# Reading a minibinder's interface with a DUF1854 protein

The surface this binder covers combines β-strands with an exposed loop, where hydrophobic side chains sit beside backbone groups available for hydrogen bonding. It belongs to our target, a DUF1854 domain-containing protein from *Paenibacillus*.

Target sequence: MHMIQLSRNFEGILEVEEEGKKYKGVKLIRTFPLTMPNQYISVRSEADEEITMIADLSLLEDESRREAEQELQRYYMIPTIEKIISLKRTGSEWLWVVDTSYGRTTFRMNEMHESLHPLSLVSWILSDIEGRRFIISDIQVLDGNSLKQWRKIN

The binder, which carries every mutation we discuss, is a helical miniprotein of 81 residues.

Starting sequence: SKEDEEERVNLLVDMLKAVKRLKAGMPFSLEKKQIQAKKLTEFQARYAKAGGDPDYTEAAVGPHRKALEAEVKREEAEAAQ

Predicted complex (target, then binder):
């Protein structure tokens, strides 16, 4: 059984050490973020190569677990869109104003085909230009104005 | 119920994220491929049990899960040699 240790350097950048090798600037990716948020966590390099996998956060030593939990919490907050207030084109980008589970939010989106993904016949995942993610759980139950805005891009 | 609806959403989102990784051709260890294949099967069953449409998930997830399972079987056979 090998030990995985996580820490932060003086700049707050996450580092991982495994079997004597240290990697700087790593990312933590939940494999199943909604159903198994604390299991099977991918540790990836800056080059987006998988360095290792954390089977369960509970198996980490206390310091490493706290660092992982903080990083994952900060990265994986995904709001649900409850209303689309406005969609407006500004140059090469689209400006979204939405009401979410965490309040009203404004975000920008380019490359619509790469940023807007259907999850089902009715649900969608959205990514903004900064990599934030938003969920529309059922487009059919949004209000009439939301559907009017939605038609601008579908 | 509300519990069933939340269960369906969580399972579907996680299944489709896994499919996106598979379609992108992300490299995975054999262990992670095995875990993903097992969990996709489990998630499809749980989705249906929570009232979800099994035909939808089979269409969206099934081909990619089966391709992954075949890949796992080949790699397990190679590792056994």
């Amino acid at each position: 059984m090998h030990m995985i240790q996580l820490s932060r350097n003086f700049e707050g950048i996450l580092e991982v050490e495994e079997e004597g090798k240290k990697y700087k600037g790593v990312k933590l990716i939940r494999t199943f973020p909604l159903t198994m948020p604390n299991q099977y966590i991918s540790v990836r390099s800056e080059a987006d190569e998988e360095i290792t996998m954390i089977a369960d956060l509970s198996l980490l030593e206390d310091e490493s677990r706290r660092e992982a939990e903080q990083e994952l919490q900060r990265y994986y907050m995904i709001p649900t869109i409850e209303k689309i207030i406005s969609l407006k084109r500004t140059g090469s980008e689209w400006l979204w104003v939405v009401d979410t589970s965490y309040g009203r939010t404004t975000f920008r989106m380019n490359e619509m085909h790469e940023s807007l993904h259907p999850l089902s016949l009715v649900s969608w995942i959205l990514s903004d230009i900064e990599g934030r993610r938003f969920i529309i759980s059922d487009i059919q139950v949004l209000d009439g104005n939301s559907l009017k805005q939605w038609r601008k891009i579908n | 119920s509300k519990e069933d609806e939340e269960e369906r959403v969580n399972l579907l989102v996680d299944m489709l994220k896994a499919v996106k990784r598979l379609k992108a051709g992300m490299p995975f260890s054999l262990e992670k491929k095995q875990i993903q294949a097992k969990k996709l099967t489990e998630f499809q069953a749980r989705y249906a049990k929570a009232g979800g449409d099994p035909d939808y998930t089979e269409a969206a997830v099934g081909p990619h899960r089966k391709a992954l399972e075949a890949e796992v079987k080949r790699e397990e056979a190679e590792a056994a040699q």

All structures and binding outcomes here are computed predictions, so experiments might tell a different story.

## Leu11→Ala

Should we expect Leu11→Ala to raise or lower affinity? It is predicted to lower it sharply. In the starting design, Leu11 on the binder's first helix rests against target Thr35. With alanine, no reliable binding arrangement emerges, perhaps because a methyl group is too short to maintain that packing. We keep leucine.

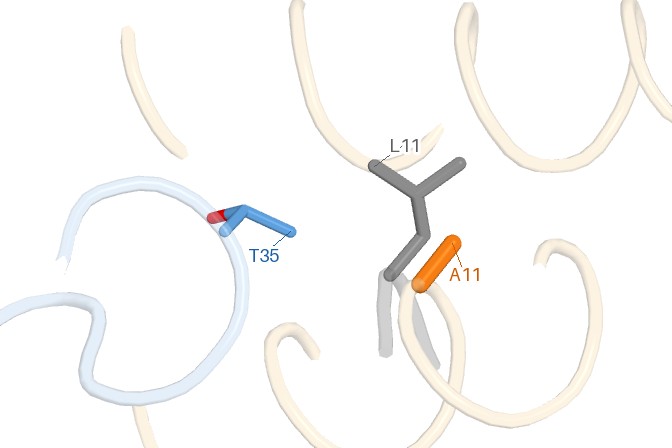
Leu11→Ala beside target Thr35, with the old side chain gray, the new one orange and the target blue. In every panel, a dashed line is a polar contact in that particular model; the text follows the consensus of the predictions, so the two can differ.

## Asp14→Glu

How does Asp14→Glu compare with the running best, still our starting design? Its predicted binding falls far short. Asp14, on binder helix 1, nestles against the target loop from Phe32 to Thr35, hydrogen bonding to the backbone of Leu34 and Thr35 and to the Thr35 side chain. Glutamate keeps the charge, yet the variant cannot be placed with confidence. The extra methylene probably pushes the carboxylate out of position.

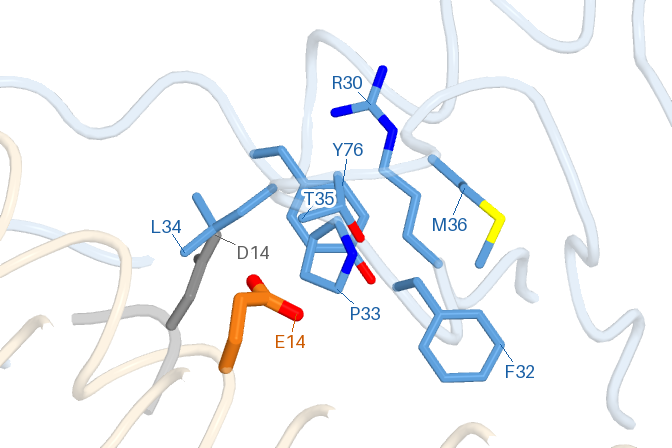
Asp14→Glu with target Arg30, Phe32 through Met36, and Tyr76.

## Pro27→Glu

What is Pro27→Glu predicted to bring to binding? Improvement. Neither residue at this binder loop position makes a lasting contact with the target, so the contacts do not explain the gain. This variant becomes the running best.

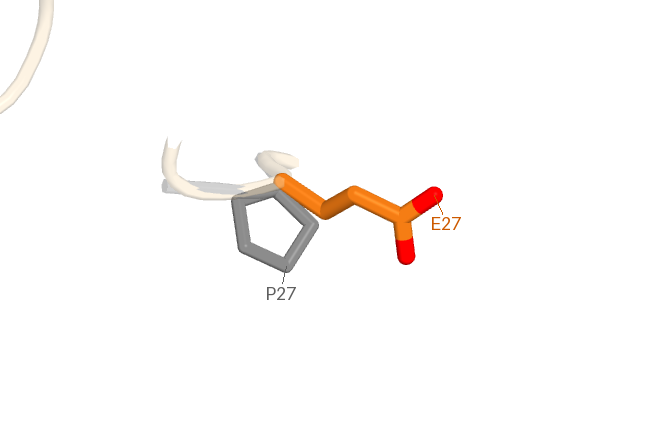
Pro27→Glu, with no target residue near enough to be drawn.

## Asp14→Met

Would you estimate that Asp14→Met improves, impairs or maintains binding? It is expected to impair it severely. Methionine has no carboxylate to reproduce aspartate's hydrogen bonds with target Leu34 and Thr35, which plausibly explains why no convincing complex results. Aspartate stays.

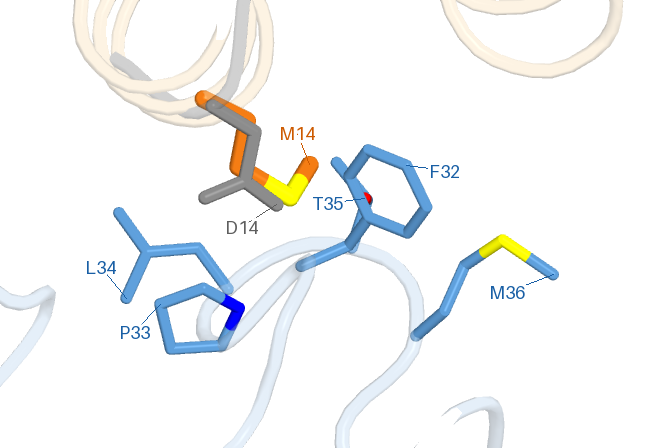
Asp14→Met beside target residues Phe32 through Met36.

## Lys20→Asp

Could you say whether Lys20→Asp is favorable for binding? Yes, it is predicted to be. Lys20, on binder helix 1, has no steady partner, whereas aspartate forms a salt bridge with target Arg133. The binder also shifts, bringing its Leu12, Val13 and Leu16 against target Ile125, Ile78 and His117, respectively. Both the charge pairing and the added packing may contribute. We carry Asp20 forward alongside Glu27.

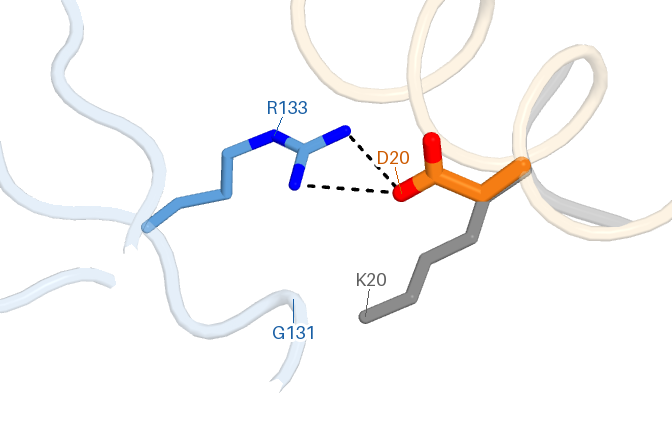
Lys20→Asp with target Gly131 and Arg133.

## Leu16→Ser

Is Leu16→Ser expected to enhance or reduce affinity? The prediction is a reduction. Leu16, on binder helix 1, leans on target His117, while its backbone hydrogen bonds to target Arg133. Serine bonds instead to target Glu114, and the binder moves.

Binder Lys17 and Asp20 gain hydrogen bonds to the target's Asp128 backbone and Asn110, respectively. However, binder Leu12 leaves target Leu119 and Ile125, and binder Val13 leaves target Ile78. The new polar contacts apparently cannot repay the lost packing, so leucine remains.

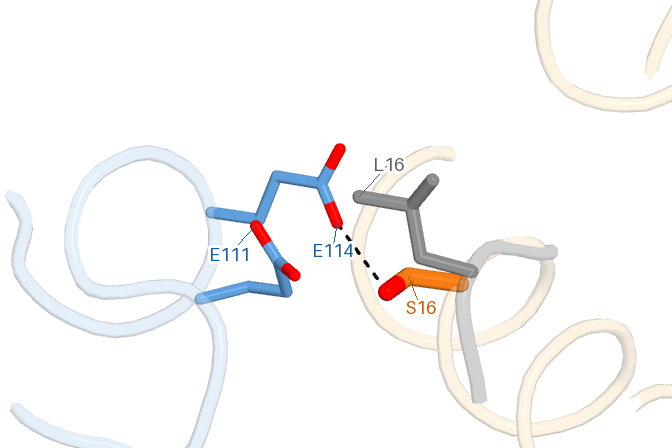
Leu16→Ser with target Glu111 and Glu114.

## Tyr56→Ala

Where does Tyr56→Ala stand against the running best? It falls far below in modelled affinity. From binder helix 3, Tyr56 lies against target His117 and Pro118 and hydrogen bonds to that histidine. Alanine keeps no regular contact, and binder Lys17 also loses touch with target Pro33. The tyrosine seems to provide a substantial support, and we retain it.

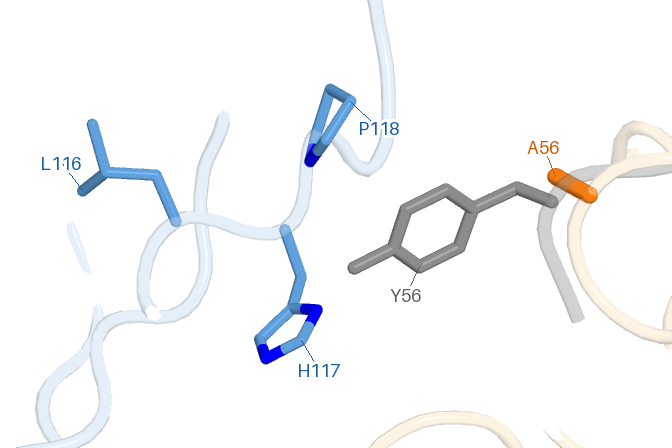
Tyr56→Ala with target Leu116, His117 and Pro118.

## Tyr56→Leu

Which word describes the predicted effect of Tyr56→Leu on binding? Decline, and a steep one. Leucine offers hydrophobic bulk, but the variant has no dependable placement on the target. Taken with alanine, this suggests that target His117 and Pro118 call for tyrosine's ring, reach or hydroxyl, though we cannot separate these features.

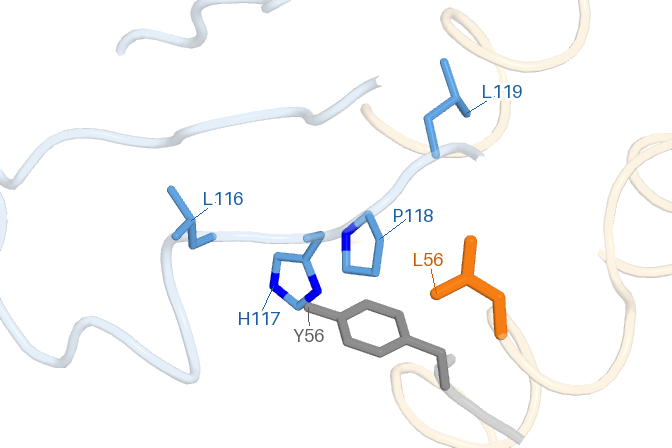
Tyr56→Leu with target Leu116 through Leu119.

## Asp14→Ile

Is Asp14→Ile likely to help, harm or preserve binding? It is predicted to harm it greatly. Isoleucine puts a branched hydrocarbon where aspartate hydrogen bonds to target Leu34 and Thr35, and the binder's position becomes uncertain. Covering those polar groups without offering them a partner would probably be costly.

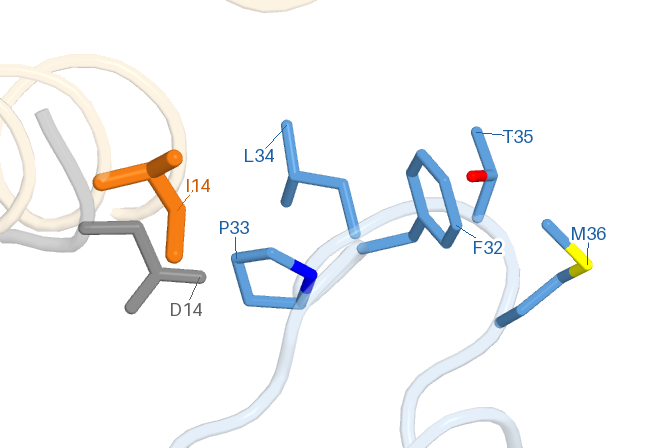
Asp14→Ile beside target Phe32 through Met36.

## Asp14→Leu

Would you call Asp14→Leu a favorable mutation? No, it is computed to be strongly unfavorable. Leucine branches farther from the backbone than isoleucine, but it too lacks hydrogen-bonding groups for the target loop and yields no trustworthy complex. The substitutions here suggest a need for both aspartate's chemistry and its length. The running best is unchanged.

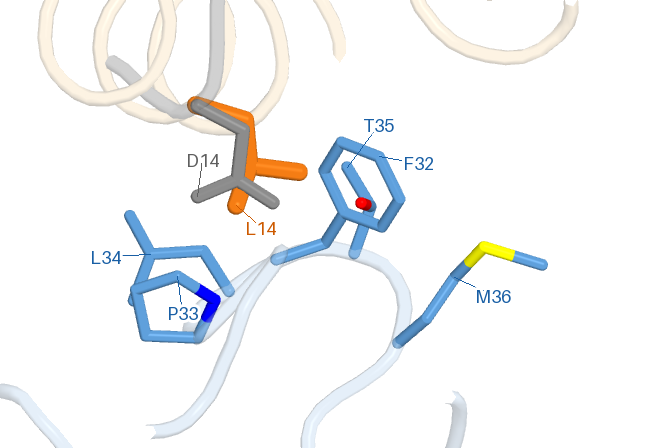
Asp14→Leu beside target Phe32 through Met36.

## Lys17→Thr

Do you expect Lys17→Thr to strengthen or weaken binding? It is predicted to strengthen it. Lys17, on binder helix 1, touches target Pro33 and Tyr76. Threonine trades those contacts for a hydrogen bond to target Arg133. A short, neutral hydroxyl-bearing side chain plausibly suits the arginine's neighborhood better than another positive charge. Thr17 joins Asp20 and Glu27 in the running best.

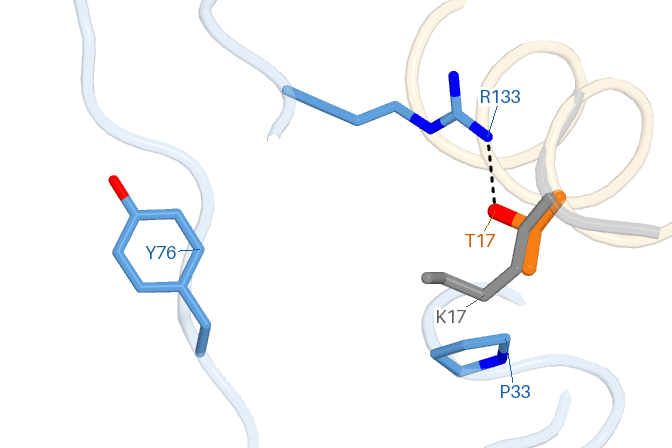
Lys17→Thr with target Pro33, Tyr76 and Arg133.

## Glu27→Lys

How does Glu27→Lys measure up to the running best? The two match closely in predicted affinity. By now, Glu27 in the binder loop hydrogen bonds through its backbone to target Arg44 and sits near the like-charged target Glu49. Lysine keeps the backbone bond and rests against that glutamate, while binder Ile35 gains contact with target Phe32.

Since reversing the charge matters so little, the earlier gain here may have come from removing proline's backbone constraints. We keep Glu27.

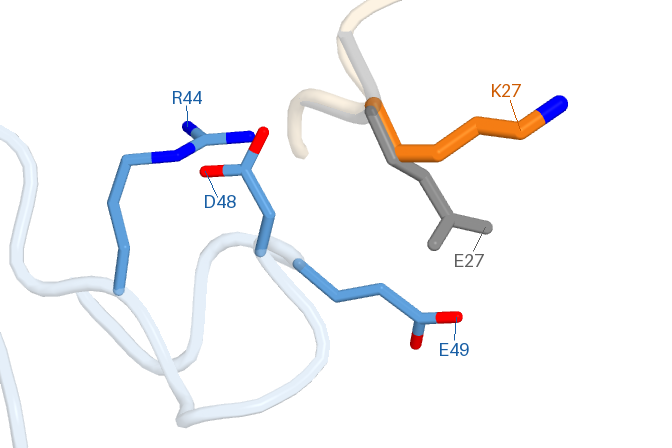
Glu27→Lys with target Arg44, Asp48 and Glu49.

## Leu16→Lys

Can you sum up the predicted binding effect of Leu16→Lys? Decline. Where leucine meets target His117, lysine lies against target Glu114 and hydrogen bonds to target Ser115. The binder shifts, its Asp20 touching target Ile129 and its Arg21 bonding to the backbone of target Glu130.

Meanwhile, binder Val9, Leu12 and Val13 lose target Leu119, Ile125 and Ile78, respectively. As with serine, a polar residue appears to draw the helix off its hydrophobic seat. Leucine stays.

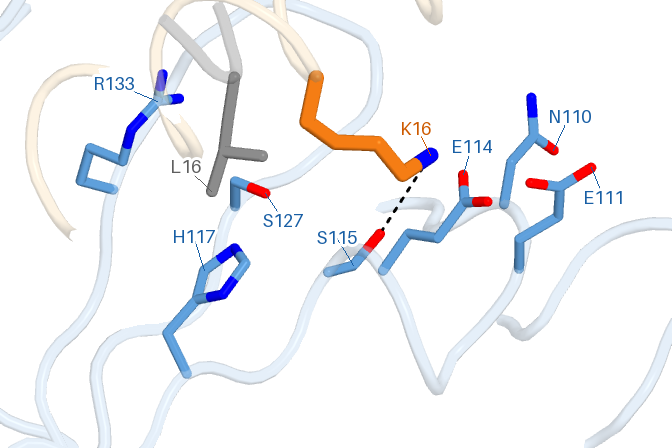
Leu16→Lys with nearby target residues, including Glu114, Ser115 and His117.

## Arg8→Tyr

What is your estimate for Arg8→Tyr: better, worse or unchanged binding? Worse, according to the prediction. Arg8, on binder helix 1, only grazes target Leu119, while tyrosine settles against it. That added contact does not explain the loss, and arginine is retained.

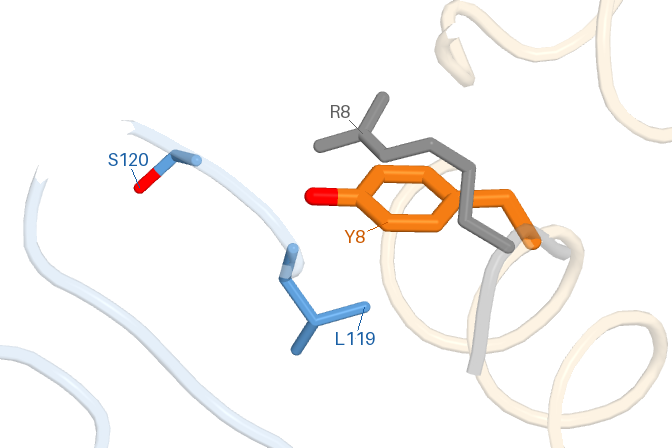
Arg8→Tyr with target Leu119 and Ser120.

## Val13→Leu

May I ask whether Val13→Leu favors binding? No, it is predicted to be unfavorable. Val13, on binder helix 1, fits among target Leu34, Ile78 and Arg133. Leucine keeps these neighbors and reaches target Ile125, but binder Thr17 loses its hydrogen bond to target Arg133. The extra bulk may disturb a close fit, and we keep valine.

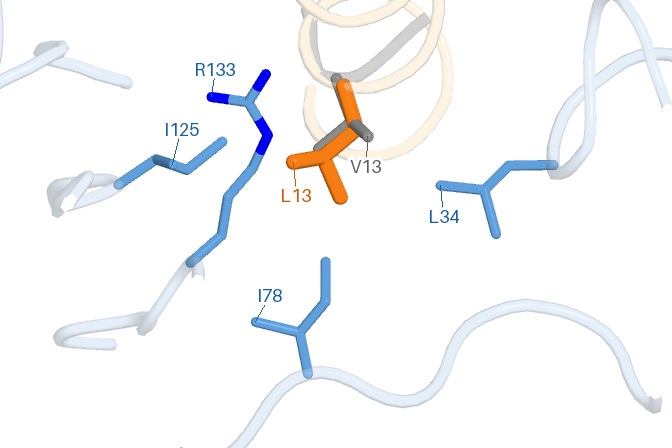
Val13→Leu with target Leu34, Ile78, Ile125 and Arg133.

## Val13→Ile

Should Val13→Ile increase or decrease affinity? It is expected to decrease it. Isoleucine preserves valine's β-branching and its contacts with target Leu34 and Ile78, but exchanges target Arg133 for Ile125. Both larger side chains thus cost a contact with that arginine, suggesting that valine's size suits this space. The running best stands.

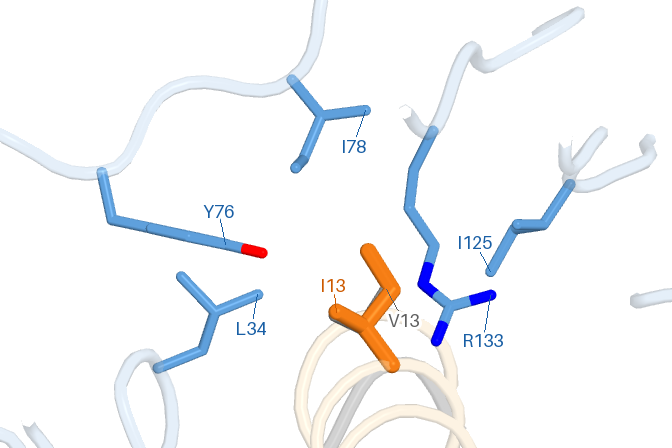
Val13→Ile with target Leu34, Tyr76, Ile78, Ile125 and Arg133.

## Lys17→Thr/Lys20→Asp/Pro27→Glu

The best design overall carries Lys17→Thr/Lys20→Asp/Pro27→Glu and is predicted to bind far better than the starting design, with a confidently modelled interface.

Final sequence: SKEDEEERVNLLVDMLTAVDRLKAGMEFSLEKKQIQAKKLTEFQARYAKAGGDPDYTEAAVGPHRKALEAEVKREEAEAAQ

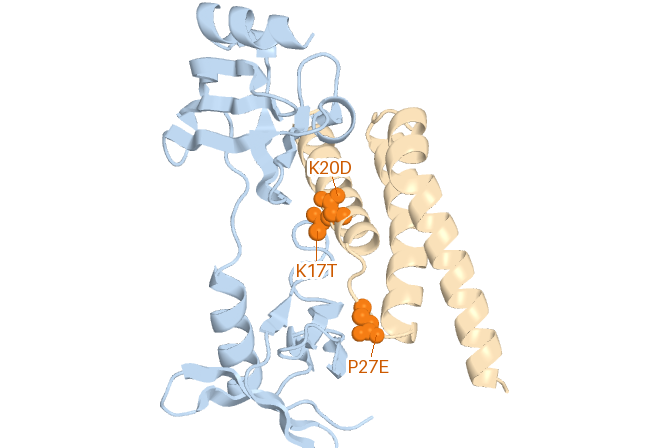
The final complex, with the target pale blue, the binder pale orange and the Lys17→Thr/Lys20→Asp/Pro27→Glu side chains as orange spheres.

## What does this target want from a binder?

The predictions favor a first helix with aspartate at position 14, hydrogen bonding to target Leu34 and Thr35, and leucine at 11 packing alongside. Along that helix, they prefer a compact valine at 13, leucine at 16 against target His117, and threonine at 17 and aspartate at 20 as partners for target Arg133. On binder helix 3, they favor tyrosine at 56 against target His117 and Pro118.

Binder helix 2 completes the modelled interface, with its Lys32 pairing with target Glu50, its Ile35 against target Tyr40 and Met53, and its Phe43 against target Phe32, although no variant tests these positions. Binder loop position 27 accepts either charge.

The predictions argue against lengthening the binder's Asp14 or making it hydrophobic, shrinking Leu11 or Tyr56, enlarging Val13, making position 16 polar, or putting tyrosine at 8. New contacts alone are a poor guide, because several variants gain them and still lose predicted affinity.